Interviewer: The starting design is a 64-residue minibinder with this sequence: VKEKDIKFLTDDQMDTIAAIIKDGMQKAKGPEDLIAFLRRESKKRGVSFEMTLAVLKKALRNMD

Its target is a gamma-glutamylcyclotransferase AIG2-like domain-containing protein from Pseudomonadota: MATVHYIAYGSNLHPQRLTARVPTARPVDVVELPGHKLAFHKRSVDGSAKCHVYTQQPPGCRAYGVLYEFHARHKRRLDMAEGNGYREARADYPLKDEGRVPYIYVARSTHIDPRLVPYHWYKELVLAGARYHGFPDDYIRSIEATPSMTDPDVNRSRTHEDLLKEMGHI

Co-folded model of the target and the binder:
Amino acid sequence: MATVHYIAYGSNLHPQRLTARVPTARPVDVVELPGHKLAFHKRSVDGSAKCHVYTQQPPGCRAYGVLYEFHARHKRRLDMAEGNGYREARADYPLKDEGRVPYIYVARSTHIDPRLVPYHWYKELVLAGARYHGFPDDYIRSIEATPSMTDPDVNRSRTHEDLLKEMGHI
Amino acid sequence: VKEKDIKFLTDDQMDTIAAIIKDGMQKAKGPEDLIAFLRRESKKRGVSFEMTLAVLKKALRNMD
């Protein structure tokens, strides 16, 4: 059985969100990513900001993520859900097994826009995942401090708020 | 075909549709080319084009 290793750092942090896209996903480990900085700077087709992680930051900058594994047959489902505004990169995270290198989605340069803000439900999905996995309080507070806006699409908001309720987050 | 009908897809059908959509997103030169790609590949791989469209619409609403 071929498995894929993937580092989530945004809305896919919470297993209920990720398994809705990739039924075989399982969390393996919480990961610390030195020299990485989380920002809500990826331009989405819905007009809002989604997560991006910058690399090659000073060593005091760090992001947190979760190493997931899932069955390789489901890779295209996740690729479809992430869309063309992200690209795959090799994560600098050592695995025990030779030849297994986790991947991470990073925003394409054409899809970075620091002027945008996330929808409130999206920011709450990131927070729900961060809390579920026990990320440090100061990291969670920095995400909480990010400005967000109300999604004008009432049905999309309701769908994601229902998921957040199922998670016990709201 | 409505978004709610997606729940009736088998895992194999969903995997096939997801691959078609991702390939189309990468290869197509615009919206009309994407639709033509999805129609052709859906027929070739034995999945409903209407279901492929429904999955695309859901993905675009919930992308990222």

How does the binder sit on it?

Designer: The structures and the effect of every mutation all come from computer prediction, with nothing measured. The binder's second helix lies along a helical stretch of the target, with Asp11, Asp12 and Asp15 forming salt bridges to the target's Arg73 and Arg77. Further along, the target's Met80 meets Ala18 and Ile21 from that helix and Val55 and Ala59 from the fourth. The binder ends in Met63 and Asp64, which reach a site that includes the target's Lys42 and Lys50. This design is our initial baseline, and each step is compared with the best design so far.

Interviewer: What happens with D15N?

Designer: D15N underperforms in silico. The binder's Asp15 pairs with the target's Arg73 and Arg77, whereas the variant has no reliable placement on the target. Asparagine is nearly the same shape but neutral, so the missing charge is the likely cause.

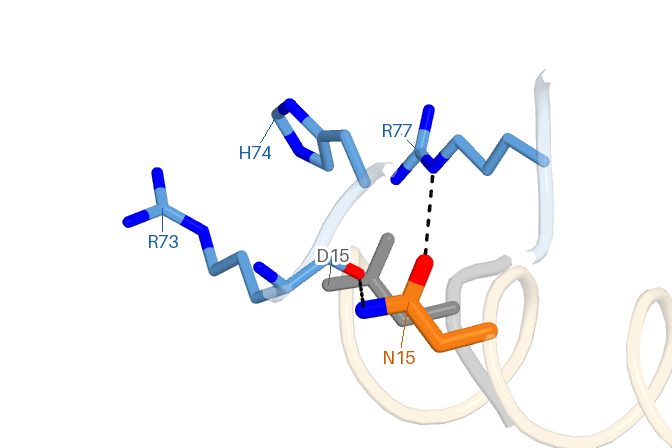
D15N is shown near the target's Arg73, His74 and Arg77, with the old side chain gray, the new one orange and target residues blue. The close-ups each come from a single predicted structure, whose polar contacts are dashed; the description keeps to bonds found in a majority of the models.

Interviewer: And V55L, in the fourth helix?

Designer: V55L is predicted to bind worse. The binder's Val55 rests against the target's Met80, and with leucine the docking becomes uncertain. Leucine is still hydrophobic, but it is longer and branches differently, which may not suit the space.

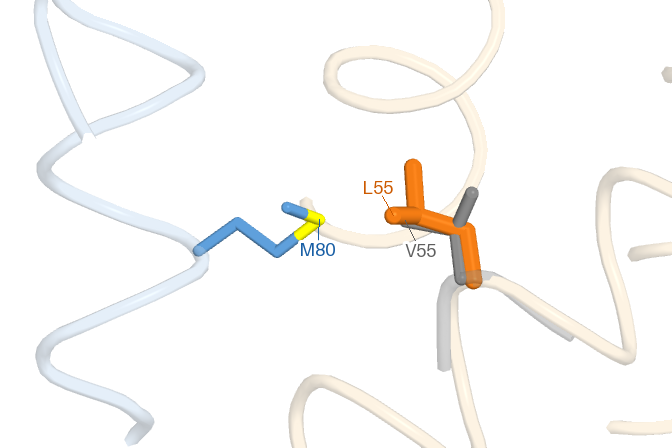
V55L is shown beside the target's Met80.

Interviewer: What about removing that side chain with V55G?

Designer: Predicted affinity decreases sharply with V55G, and no dependable pose emerges. Glycine gives up valine's contact with the target's Met80 and tends to loosen helices. Taken with leucine, this suggests that the position needs a nonpolar side chain of about valine's size.

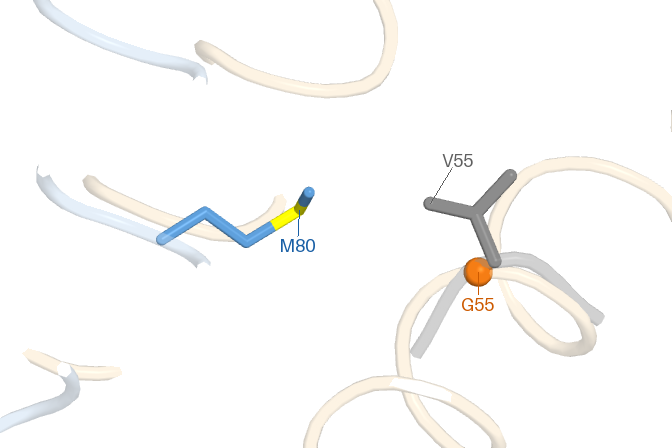
V55G is laid onto the earlier design's pose, next to the target's Met80.

Interviewer: Back on the second helix, how does A18D fare?

Designer: A18D scores far below the baseline. The binder's Ala18 nestles among the target's Arg76, Arg77 and Met80, and the variant cannot be placed with confidence. Nearby arginines might seem to invite an acid, but this spot is probably too tight for one, and burying a charge against methionine is costly.

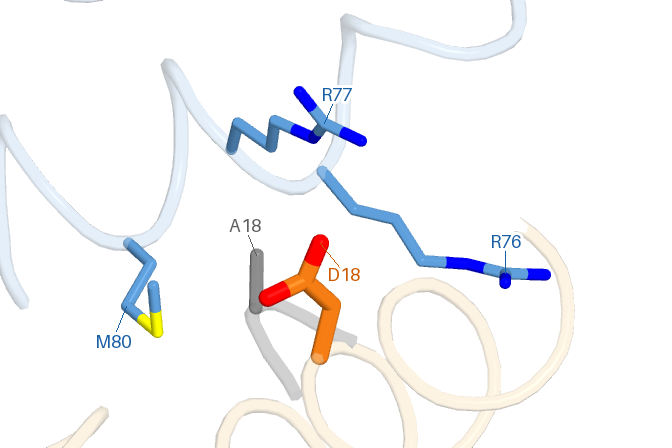
A18D is shown with the target's Arg76, Arg77 and Met80.

Interviewer: What does A59V do?

Designer: A59V leaves predicted affinity essentially unchanged, so the baseline keeps alanine. Either side chain at binder position 59 touches the target's Met80. There seems to be room for a little more hydrophobic bulk here, with no evident benefit.

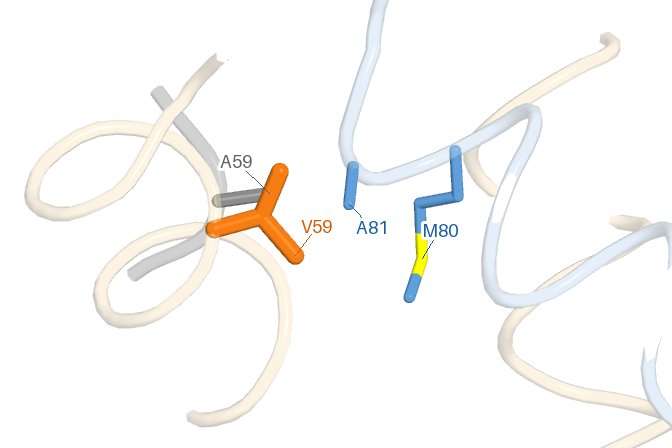
A59V is shown near the target's Met80 and Ala81.

Interviewer: And D15E, which keeps the negative charge?

Designer: D15E is predicted to destabilize the complex greatly. Aspartate's salt bridges to the target's Arg73 and Arg77 give way to a model with no trustworthy binding position. Charge alone is apparently not enough, and glutamate's extra carbon may carry the carboxylate past the spot where it fits between the arginines.

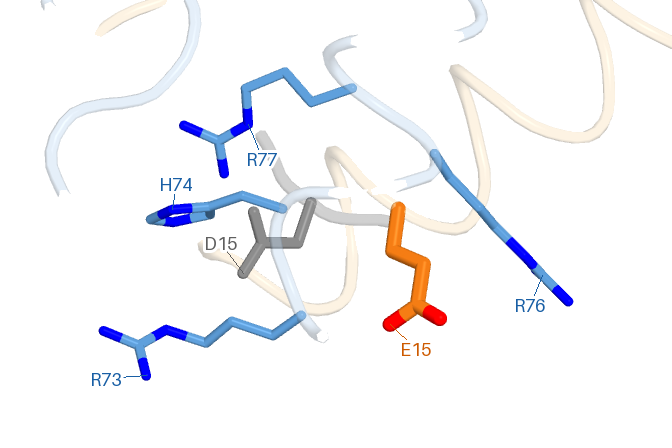
D15E is shown with the target's Arg73, His74, Arg76 and Arg77.

Interviewer: How about M63F, in the binder's tail?

Designer: M63F underperforms badly in silico. The binder's Met63 lies against the target's Val45 and Gly83, while its backbone hydrogen-bonds to Lys50. With phenylalanine the pose is unresolved. A rigid ring may be unable to follow a contour that flexible methionine can.

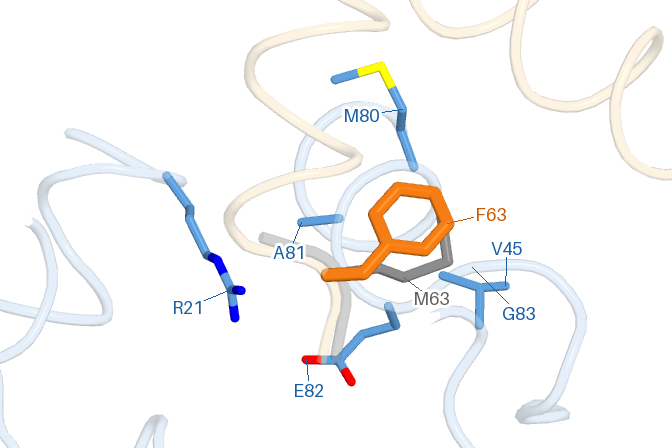
M63F is shown among the target's Arg21, Val45, Met80, Ala81, Glu82 and Gly83.

Interviewer: What comes of A18E?

Designer: A18E is predicted to bind far worse, again without a convincing pose. Glutamate's longer reach does no evident good where alanine sat against the target's Arg76, Arg77 and Met80. Both acids add size and charge together, so we cannot separate those effects, but a small neutral residue looks preferable.

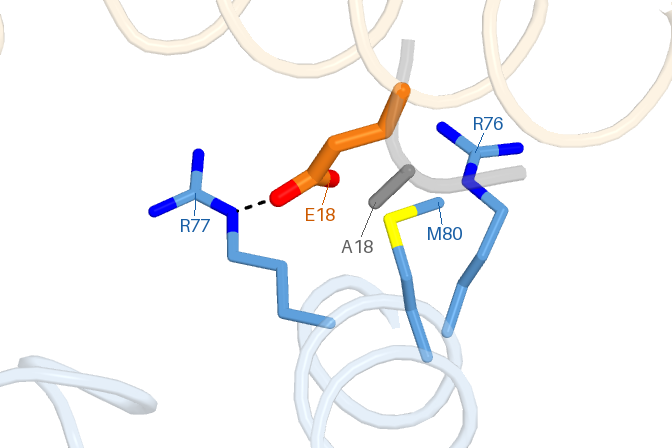
A18E is shown beside the target's Arg76, Arg77 and Met80.

Interviewer: And Q26S, further along that helix?

Designer: Q26S outperforms the baseline in silico and is carried forward. At binder position 26, glutamine and serine alike only graze the target's Asn84. Elsewhere, the binder's Arg61 comes to rest against the target's Arg156. That could reflect a subtle shift in how the binder sits, but the contacts don't really explain the gain.

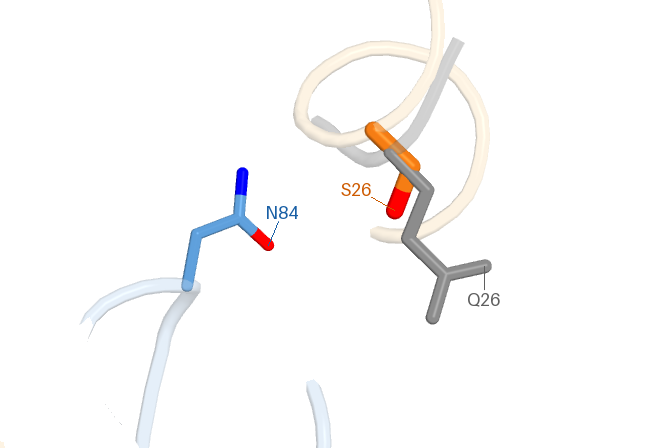
Q26S is shown near the target's Asn84.

Interviewer: What does D15N do now that Ser26 is in place?

Designer: D15N scores below this baseline too. This time there is a pose to inspect, in which the binder's Asn15 hydrogen-bonds to the target's Arg77 in place of the salt bridges to Arg73 and Arg77. The binder's Asp11 picks up a salt bridge to Arg73 and a hydrogen bond to the target's His74. However, the binder's Asp12 loses Arg73, and its Asp64 loses a backbone hydrogen bond to the target's Arg21. The rearrangement apparently cannot make up for the missing charge.

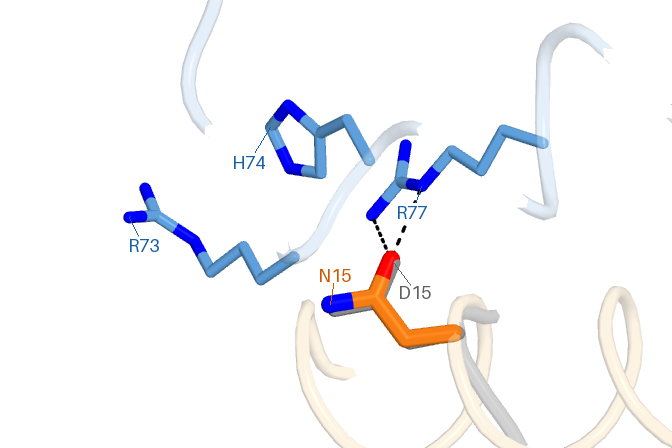
D15N is shown with the target's Arg73, His74 and Arg77.

Interviewer: And serine there, D15S?

Designer: With D15S, predicted affinity decreases steeply, and the binder's placement becomes uncertain. Serine is short and neutral, so it cannot reproduce the salt bridges to the target's Arg73 and Arg77. The substitutions at this position together suggest that aspartate's charge and its length both matter.

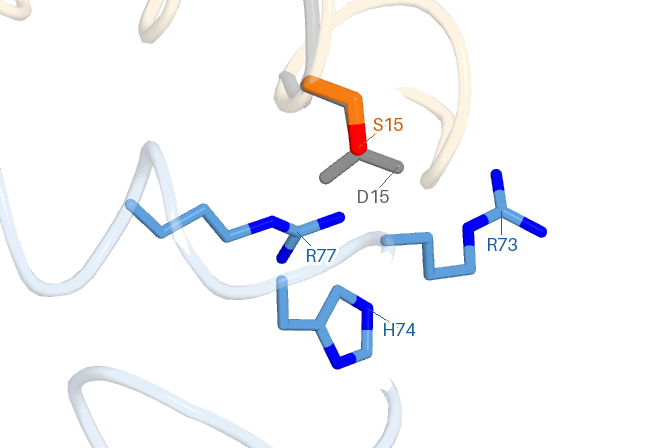
D15S is laid onto the earlier design's pose, near the target's Arg73, His74 and Arg77.

Interviewer: What is the result of S26K?

Designer: S26K is predicted to destabilize the complex severely. The binder's Ser26 only brushes the target's Asn84, yet the lysine variant has no credible pose, so contacts offer little explanation. A long, positive side chain may be unwelcome near this arginine-rich surface, though that is a guess.

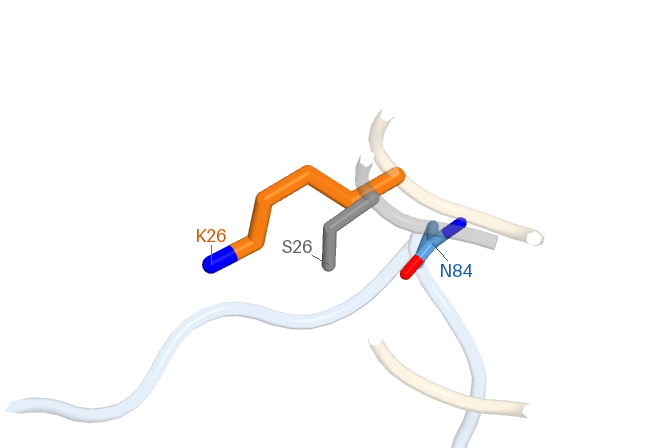
S26K is shown beside the target's Asn84.

Interviewer: How does D11E compare?

Designer: D11E is predicted to bind worse. The binder's Glu11 keeps the salt bridge and backbone hydrogen bond that aspartate makes with the target's Arg77. The visible loss is distant, where the backbone of the binder's Asp64 no longer bonds to the target's Arg21. Perhaps the longer side chain nudges the whole binder, so a preserved local contact need not mean a preserved interface.

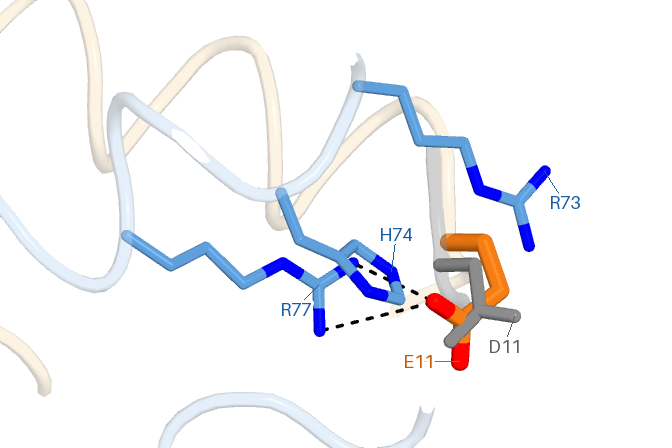
D11E is shown with the target's Arg73, His74 and Arg77.

Interviewer: What about M25Y?

Designer: M25Y scores far above the baseline and joins Q26S in the design. The binder's Met25 engages the target only through a backbone hydrogen bond to Asn84. Tyrosine keeps that bond, lays its ring against the target's Met80, Gly83 and Asn84, and hydrogen-bonds to the backbone of Met80. Meanwhile the binder's Lys22 gives up its hydrogen bonds to Gly83 and Asn84, and its Arg61 trades contact with the target's Arg156 for a salt bridge to Asp153. The ring's broad surface and anchoring hydroxyl plausibly outweigh those losses.

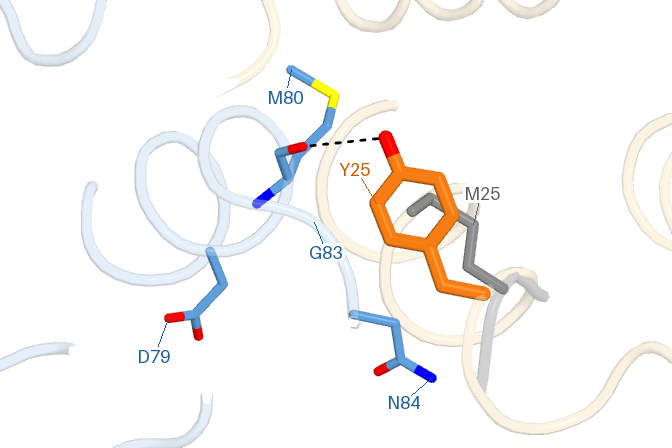
M25Y is shown with the target's Asp79, Met80, Gly83 and Asn84.

Interviewer: And K22Y, about a helical turn away?

Designer: Predicted affinity increases strongly with K22Y, which also enters the baseline. By now the binder's Lys22 merely leans on the target's Asp79. Tyrosine keeps that contact and extends to the target's Arg76. Aromatic rings sit well against arginine, and removing a positive charge near it may also help. With its hydrogen bonds already gone, lysine probably had little left to contribute.

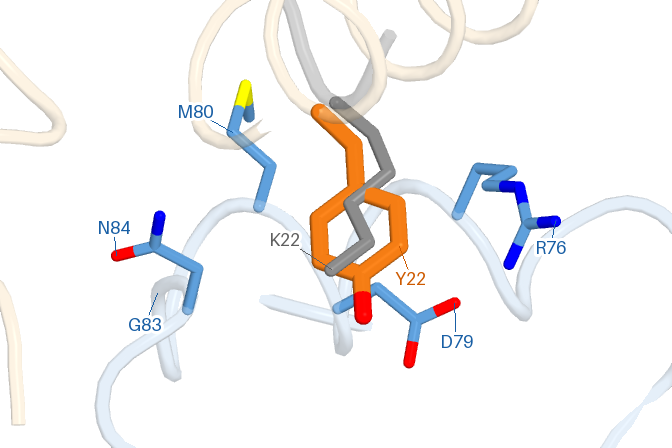
K22Y is shown among the target's Arg76, Asp79, Met80, Gly83 and Asn84.

Interviewer: What does L60I change?

Designer: L60I scores about level with the baseline, so leucine stays. Either residue at binder position 60 makes only glancing contact with the target's Val45. Swapping similar hydrophobic side chains at the edge of the interface seems to matter little.

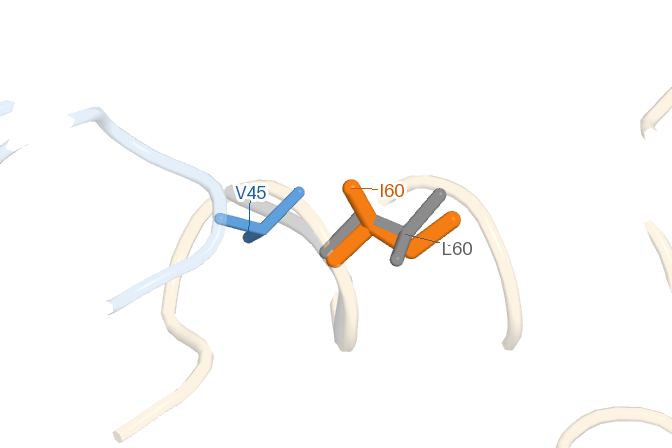
L60I is shown near the target's Val45.

Interviewer: Which design comes out best overall?

Designer: The one combining Q26S, M25Y and K22Y, which is predicted to bind far better than the start and has a confidently modelled interface. Its sequence is: VKEKDIKFLTDDQMDTIAAIIYDGYSKAKGPEDLIAFLRRESKKRGVSFEMTLAVLKKALRNMD

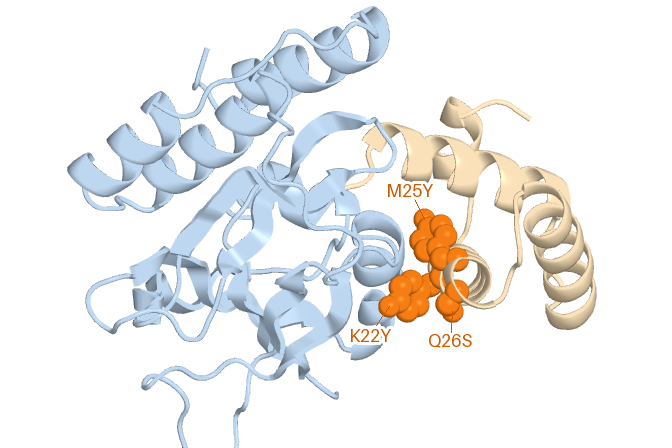
The whole final complex is shown with the target pale blue, the binder pale orange and the side chains that differ from the start as orange spheres.

Interviewer: So what does this target want from a binder?

Designer: The predictions favor short acidic side chains facing the target's Arg73 and Arg77, especially the binder's Asp15, supported by Asp11 and Asp12. Around the target's Met80 they favor compact nonpolar residues, namely alanine at binder position 18, valine at 55, and alanine or valine at 59, alongside the unaltered Ile21. The largest predicted gains come from tyrosines at binder positions 22 and 25, which cover the target's surface from Arg76 to Asn84. Serine is preferred at 26, for unclear reasons.

At the binder's far end, flexible Met63 is favored over phenylalanine. The final model also pairs the binder's Arg61 with the target's Asp153 and its Asp64 with Arg17 and Arg21, though no mutation tests either directly. The predictions argue against neutralizing Asp15, lengthening Asp11 or Asp15, putting an acid at 18, swapping Val55 for leucine or glycine, and placing lysine at 26.